# Tuning a minibinder against an Elizabethkingia DUF6759 protein

The target was a DUF6759 domain-containing protein from Elizabethkingia.

Target sequence: MKKFLLIILGSVLLWSCASNNVTLAHIMETKDINELSAYIKKYPKHKDIAFLKQKLLSLQIAANPKKAADIPKPVIKTLEEREAEEFAKLMAQDKSGHNAKTVNVLNQMFNNDISDTNAILLVANNSDCNMILRIQGDKYYNMAIPAKGQNTLVLPQGTYTLTGSLCGATYTSTKVIQKNLSLALGTARQ

Starting binder: MSEVTLIKRIPIRDENGRLTGFSFEMILENDKSEPPSPETLEEMREAIEYYRKKFLKEIKEQEKQ

Predicted complex (target, then binder):
């Protein structure tokens, strides 16, 4: 009796870990309708849920052109249009909060109490395309980094998964941020 | 000039699995009291451009095989 319960519990833990390790980076690239649908059902309050639902619709239309012909075309923005609007919104937020952001960076540099728990992330985008960098740790952050430009973010020290698209090229990385970190990003595509 | 420099690259493949490019990064970690200088950032930008050209050449050479 007890030995069977231990085996069942062990098997459930392994399945849960494997099932739950679908990363945001993988989901942003997937063309598997079932995988994306399952992710949306698992995380219905995801910050990017509207984007994920639009991606799912686009994949469903591509897989069944007859279904697309039977459905009235809604006024739905493409994934590219949504990314451009999000980028513009983030840039507008940076502009309107420029003084507060500058003070925050200066406090990080010159206030030791703050600098002991936080770090400055600087990202330089050496591509020809605007980029949104999505940063998932205990909390979620995002940064707009203009083409051939840079941006900064002050965040708590910790482990983060970084994801983004750079001229259609997927970037993903896991960083342990304990010190100020400068990233220079590029892409090489034909 | 960099205290720590790391080039990491991630291959990009098409629907048929063919290599079409790379995403890549260069990393600098600084002590909290020493932000990167504009000159250091420009050096990183130049190094990224050097590697971009190098990787494009590698992709073109693989297409000839």
């Amino acid at each position: 009796m007890k030995k069977f319960l231990l085996i069942i519990l062990g098997s459930v833990l392994l399945w849960s870990c494997a099932s739950n390790n679908v990363t945001l980076a993988h989901i942003m690239e997937t063309k598997d309708i079932n995988e994306l649908s399952a992710y949306i059902k698992k995380y219905p309050k995801h910050k990017d849920i509207a984007f994920l639902k639009q991606k799912l619709l686009s994949l469903q239309i591509a897989a069944n052109p007859k279904k697309a012909a039977d459905i009235p075309k809604p006024v739905i923005k493409t994934l590219e249009e949504r990314e451009a609007e999000e980028f513009a919104k983030l840039m507008a937020q940076d502009k309107s909060g420029h003084n507060a952001k500058t003070v925050n960076v200066l406090n990080q540099m010159f206030n030791n109490d703050i600098s002991d728990t936080n770090a400055i992330l600087l990202v330089a985008n050496n591509s020809d395309c605007n980029m949104i960098l999505r940063i998932q740790g205990d909390k979620y952050y995002n940064m707009a980094i203009p083409a051939k430009g840079q941006n900064t973010l002050v965040l708590p020290q910790g482990t983060y998964t970084l994801t983004g698209s750079l001229c259609g090229a997927t970037y993903t990385s896991t960083k342990v941020i304990q010190k100020n970190l400068s990233l220079a990003l590029g892409t090489a595509r034909q | 000039m960099s205290e720590v420099t790391l080039i990491k690259r991630i291959p990009i493949r098409d629907e048929n699995g063919r290599l079409t490019g790379f995403s890549f990064e260069m990393i600098l970690e600084n002590d909290k009291s020493e932000p990167p200088s504009p000159e250091t950032l420009e050096e990183m930008r130049e190094a990224i451009e050097y590697y971009r050209k190098k990787f494009l050449k590698e992709i073109k050479e693989q297409e000839k095989q």

All structures and binding changes described here were computed predictions, not measurements.

## The binder's second strand and the adjoining loop

The first mutant, F22M with S23K, was predicted to compromise binding severely against the starting baseline. Binder Phe22 had hydrogen-bonded through its backbone to target Thr187 and Ala188, while its strand neighbour Ser23 only grazed the target. The mutant could not be placed reliably, so neither substitution could be singled out as the cause.

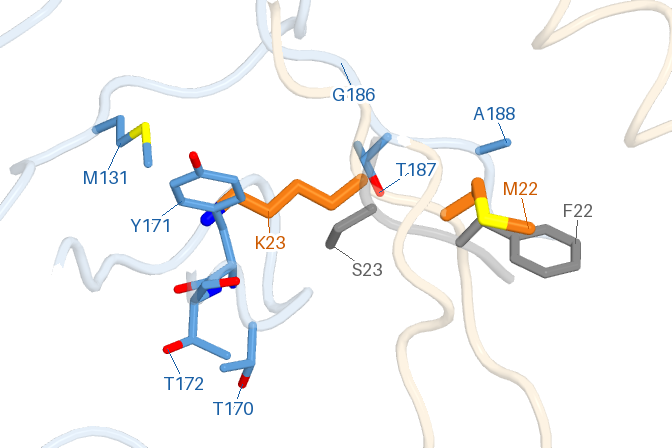
F22M and S23K overlaid on the baseline pose, with old side chains in gray, new ones in orange and target residues, including Tyr171, Thr187 and Ala188, in blue. Here and below, any dashes link polar atoms that lie close in one sampled model; the description keeps to bonds found in a majority of the models.

The K32G and L56E mutant showed reduced binding in the model. In the binder's loop, Lys32 had hydrogen-bonded to the backbone of target Ser115 and Asp116, and in its helix, Leu56 had rested against target Ala188 and Arg189. No dependable pose emerged, though losing either the lysine's reach or the leucine's nonpolar surface could have mattered.

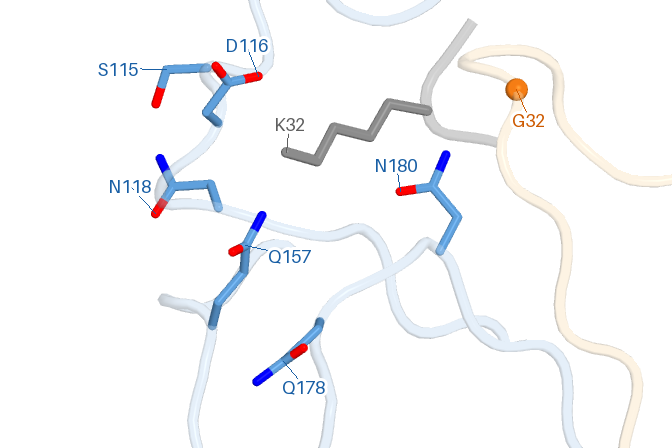
K32G, with target residues including Ser115, Asp116 and Asn180.

When F22Q and K32R were tried, modelled binding dropped. Again the binder's placement was uncertain. Arginine preserved the loop's positive charge, and both mutants lacking binder Phe22 fared poorly, which cast suspicion on the loss of the ring without clearing K32R.

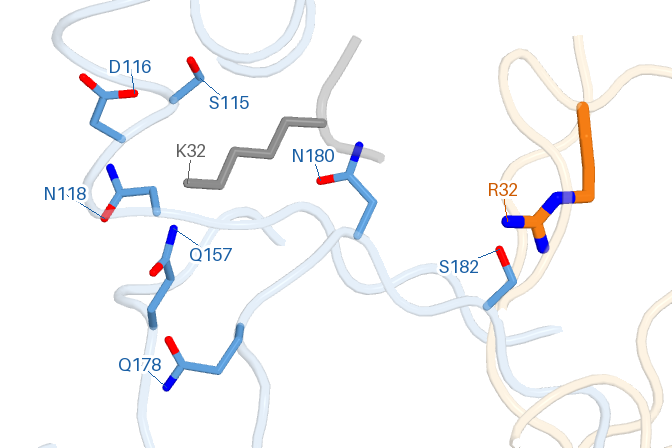
K32R overlaid on the baseline pose, near target Ser115, Asp116 and Asn180.

The binder with T20L and S23Q was expected to bind about as avidly as the baseline. Binder Leu20 stayed as peripheral as the threonine, whereas Gln23 hydrogen-bonded to the backbone of target Ala169 and lay against target Tyr171. That gain may have been offset elsewhere, as binder Lys8 came close to the like-charged target Lys175. The starting design remained the baseline.

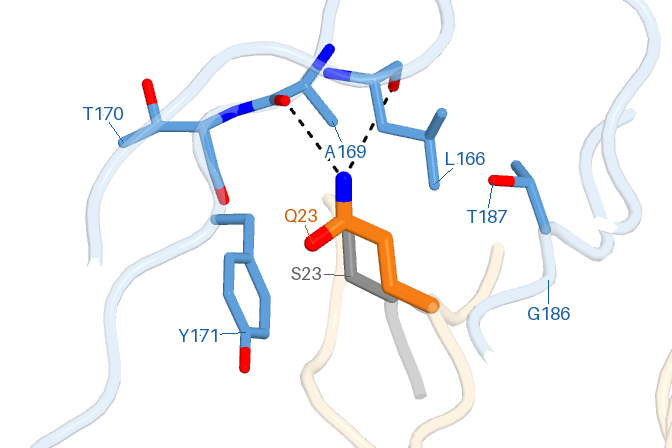
S23Q, with target residues including Ala169 and Tyr171.

Relative to the baseline, F24M with I27T made the predicted interaction much stronger. Binder Met24 kept the backbone pairing with target Gly186 and extended its packing to target Ala188. Binder Thr27 hydrogen-bonded to target Lys175, which isoleucine had simply leaned on, and touched target Leu181 as well as Leu183. Binder Glu25 also gained a hydrogen bond to target Ser173. A flexible methionine and a smaller threonine may have let the paired strands settle together, though their shares could not be separated. Both were carried forward.

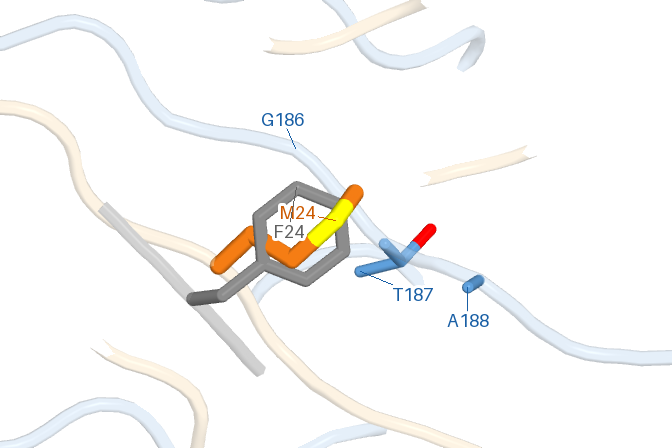
F24M beside target Gly186, Thr187 and Ala188.

In the prediction, I12V with S23I appeared to boost binding further. On the binder's first strand, Val12 still met target Ala169 but no longer reached Arg189. Binder Ile23 nestled against target Ala169 and Tyr171, where serine had made little contact. Covering that methyl group and aromatic ring with a hydrophobic side chain was a plausible source of the gain. This mutant became the baseline.

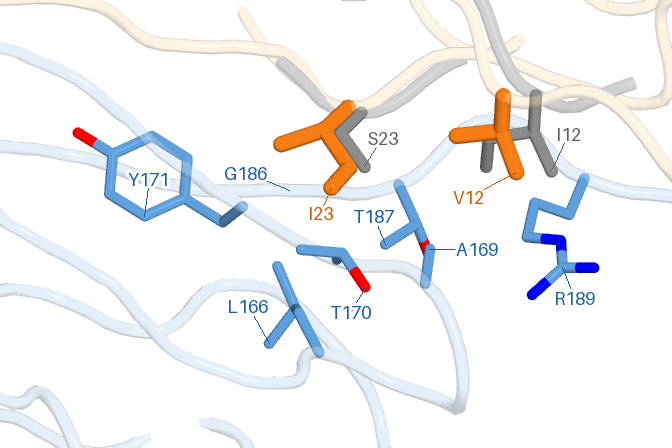
S23I and I12V, with target residues including Ala169, Tyr171 and Arg189.

## The binder's helix and the flanks of its sheet

The I23T and L56T mutant showed reduced predicted binding. Binder Thr23 kept contact with target Tyr171 and hydrogen-bonded to the backbone of Thr170, but gave up packing against Ala169. On the helix, binder Thr56 scarcely reached target Ala188 through Gln190, which leucine had covered. Both substitutions removed nonpolar surface, and the added hydrogen bonds apparently did not compensate.

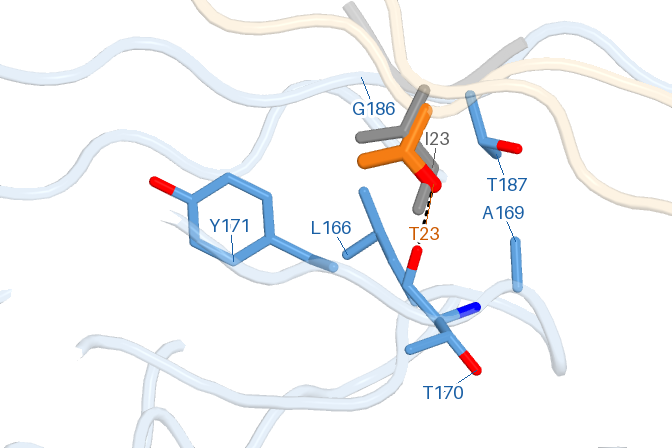
I23T, with target residues including Ala169, Thr170 and Tyr171.

With E29A and M44Q, computed binding fell. Binder position 29 was marginal to the interface before and after, and Gln44 sat against target Ala184 as methionine had. Farther along the helix, binder Glu63 lost its hydrogen bond to target Gln190. A polar amide may have suited the alanine less well, but the contacts gave no clear explanation.

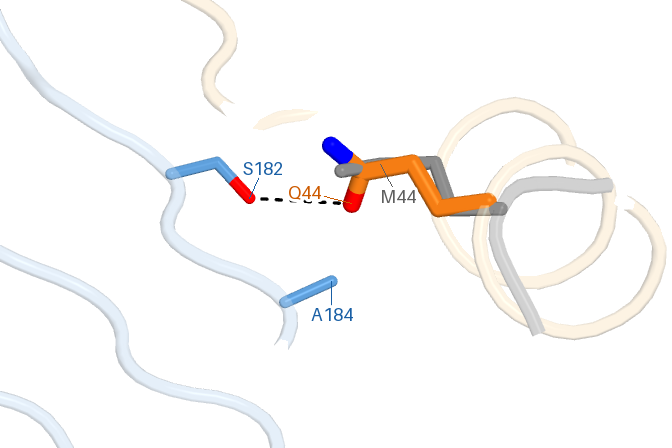
M44Q beside target Ser182 and Ala184.

The binder with I7T and S33N was expected to bind more avidly than the baseline. Binder Thr7 brushed target Lys175, where isoleucine had made no consistent contact, and in the loop Asn33 settled against target Met109, which the shorter serine had hardly reached. Binder Lys8, Ile23 and Met44 also gained packing against target Ser173, Leu166 and Ser182, respectively, and Lys8 no longer crowded target Lys175. The benefit may therefore have been partly indirect. Both substitutions joined the baseline.

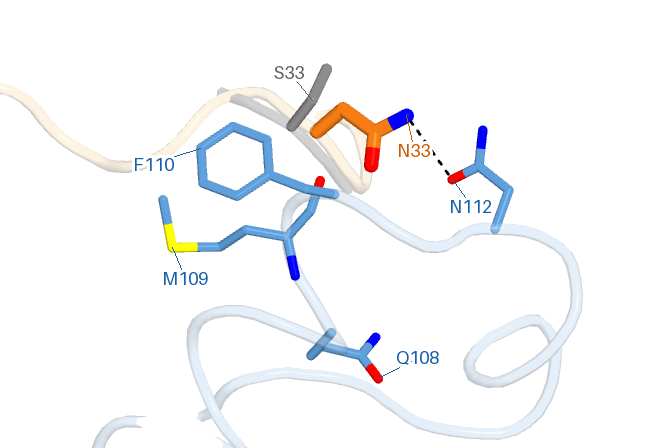
S33N beside target Gln108, Met109, Phe110 and Asn112.

Against that baseline, R45S with R52F made the modelled interaction much weaker. On the binder's helix, Arg45 had only skimmed target Asn126, while Arg52 had lain against target Ala188. The mutant yielded no trustworthy pose. Removing both arginines changed the helix's charge considerably, but their modest contacts did not explain so large a loss.

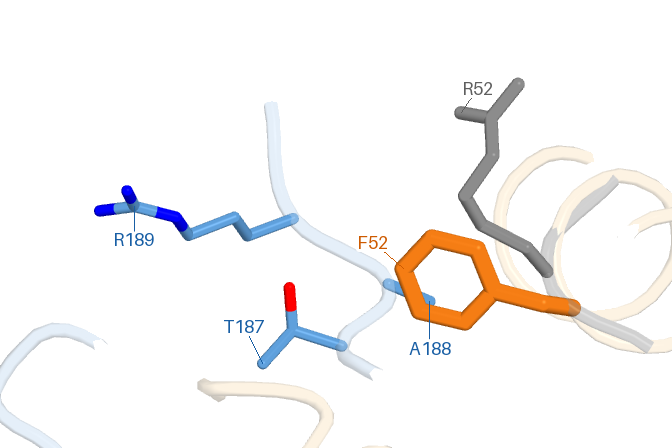
R52F overlaid on the baseline pose, near target Thr187, Ala188 and Arg189.

## Side chains along the paired strands

T27N with K60Q was predicted to compromise binding. Binder Asn27 lay against target Leu181 in place of threonine's contact with Leu183, and binder Met44 and Ile48 lost some packing on the target strand. Binder position 60 stayed at the fringe, near target Gln190. Threonine's branched shape favors strands more than asparagine's does, which may have contributed.

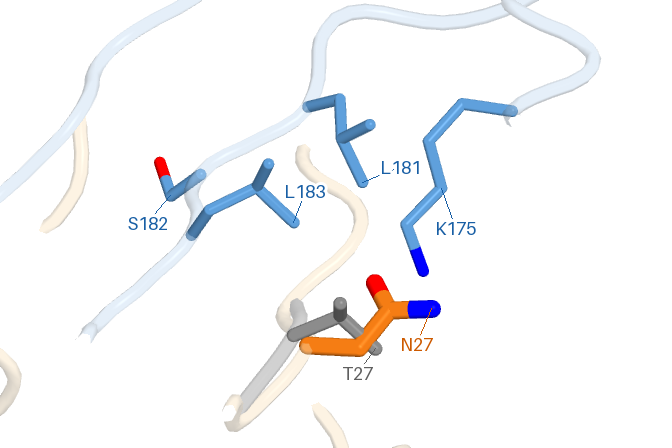
T27N, with target residues including Lys175, Leu181 and Leu183.

The M26V and L28Q mutant showed essentially unchanged binding in the model and was not kept. Binder positions 26 and 28 retained their backbone hydrogen bonds to target Ala184 and Ser182. Strand pairing uses main-chain atoms, which probably explained why these different side chains were tolerated.

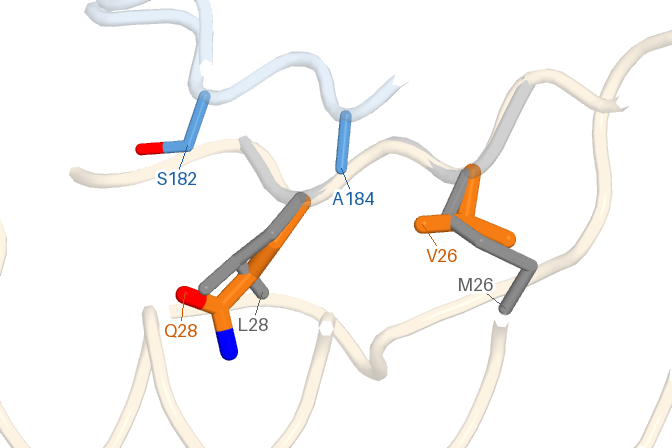
M26V and L28Q beside target Ser182 and Ala184.

When E29L and F55Y were tried, predicted binding held steady, and the baseline stood. Binder Leu29 lost the glutamate's faint contact with the region around target Lys179, and binder Tyr55 only grazed target Ala188, like the phenylalanine before it. Neither side chain seemed to bear much of the interface.

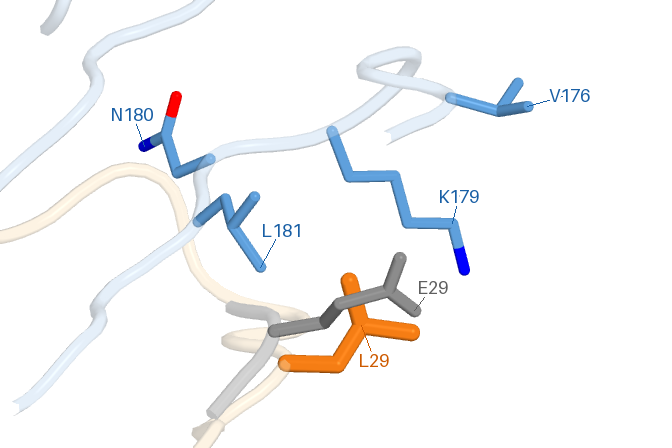
E29L, with target Val176, Lys179, Asn180 and Leu181.

## Charged positions around the interface

The binder with E25Q and N33A was expected to bind less avidly than the baseline. Binder Glu25 had formed a salt bridge with target Lys175 and hydrogen bonds with Tyr171 and Ser173. Of these, the neutral glutamine kept only the bond to Tyr171. Binder Ala33 still touched target Met109, so the missing charge at position 25 was the likelier cause.

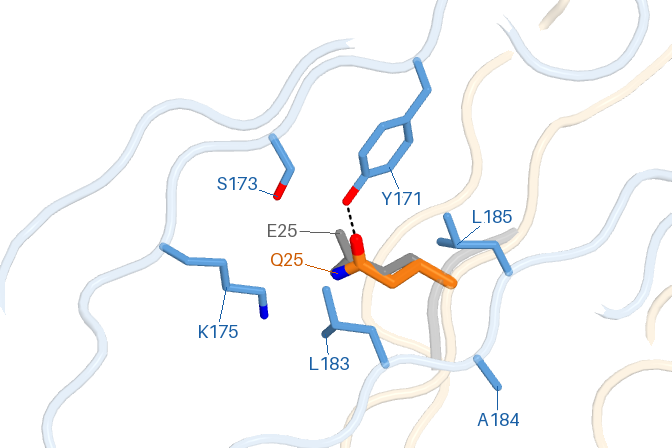
E25Q, with target residues including Tyr171, Ser173 and Lys175.

Relative to the baseline, T7E with K8H weakened the computed interaction. Binder Glu7 formed no salt bridge with nearby target Lys175, and binder His8 lost the lysine's packing against target Ser173. Binder Ile23 and Thr27 also slipped from target Leu166 and Leu183. Simply placing an opposite charge near a lysine was apparently not enough to offset the looser fit.

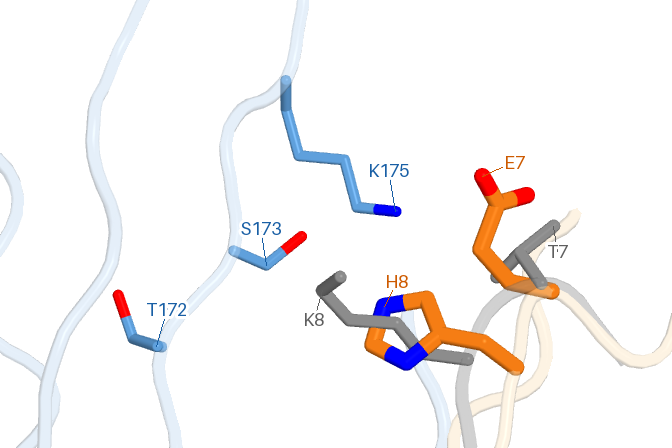
K8H and T7E near target Thr172, Ser173 and Lys175.

In the prediction, K8T with D31H appeared to compromise binding badly. The short binder Thr8 hardly reached target Ser173. In the loop, binder His31 made a hydrogen bond to target Lys179 where aspartate had made a salt bridge. The loss exceeded that of the other mutant lacking Lys8, which suggested, without proving, that the acidic side chain mattered.

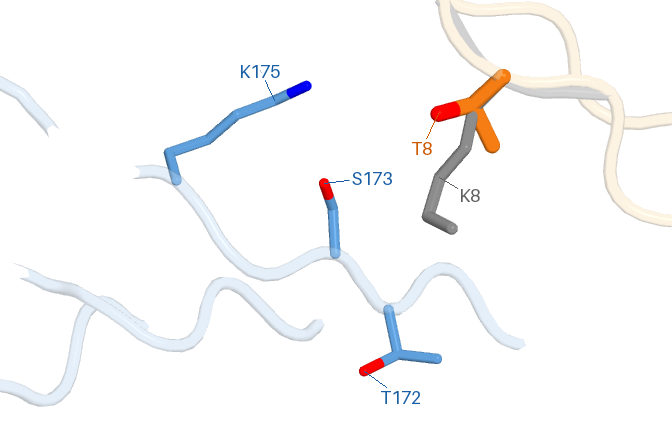
K8T near target Thr172, Ser173 and Lys175.

The K32V and R52Q mutant showed reduced modelled binding. Binder Lys32 had made a salt bridge with target Asp116 and hydrogen bonds to the backbone of Ser115 and Asp116, none of which valine's short hydrocarbon side chain could supply. Binder Gln52 stayed against target Ala188 and added a hydrogen bond to the backbone of Thr187, so the contacts pointed more toward the loss of the lysine.

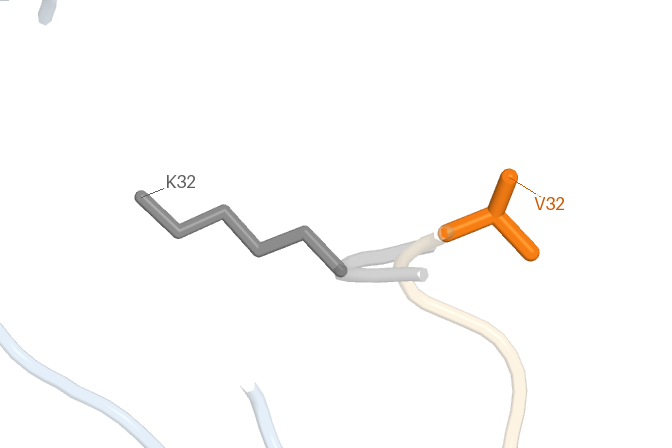
K32V, with the baseline binder overlaid on the mutant's pose.

## The interface as a whole

The best design overall carried I7T, I12V, S23I, F24M, I27T and S33N. It ranked far above the start in predicted binding, and its interface was modelled with confidence.

Final binder: MSEVTLTKRIPVRDENGRLTGFIMEMTLENDKNEPPSPETLEEMREAIEYYRKKFLKEIKEQEKQ

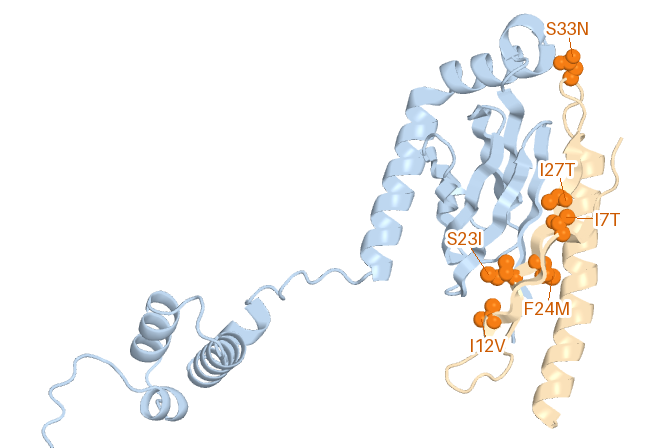
The final complex, with the target in pale blue, the binder in pale orange and side chains that differ from the start as orange spheres.

The predictions favored a binder whose second strand paired, through the backbone of alternate residues from 22 to 30, with the target strand running from Asn180 to Ala188. Because substitutions came in pairs, the side-chain preferences remained inferences. Along the binder strand, they pointed to hydrophobic Ile23 against target Leu166, Ala169 and Tyr171, flexible Met24 over target Gly186 through Ala188, acidic Glu25 facing target Lys175, and compact Thr27 on target Leu183. Binder positions 26, 28, 29 and 55 tolerated some change.

Around that core, the predictions favored complementary charges in the binder's loop, with Asp31 meeting target Lys179 and Lys32 meeting target Asp116. They also favored binder Lys8 reaching target Ser173, Asn33 touching target Met109, and nonpolar Met44 and Leu56 seating the helix on the target. They argued against removing those charges, making binder positions 23, 44 or 56 polar, replacing Phe22, or exchanging Arg45 and Arg52 together.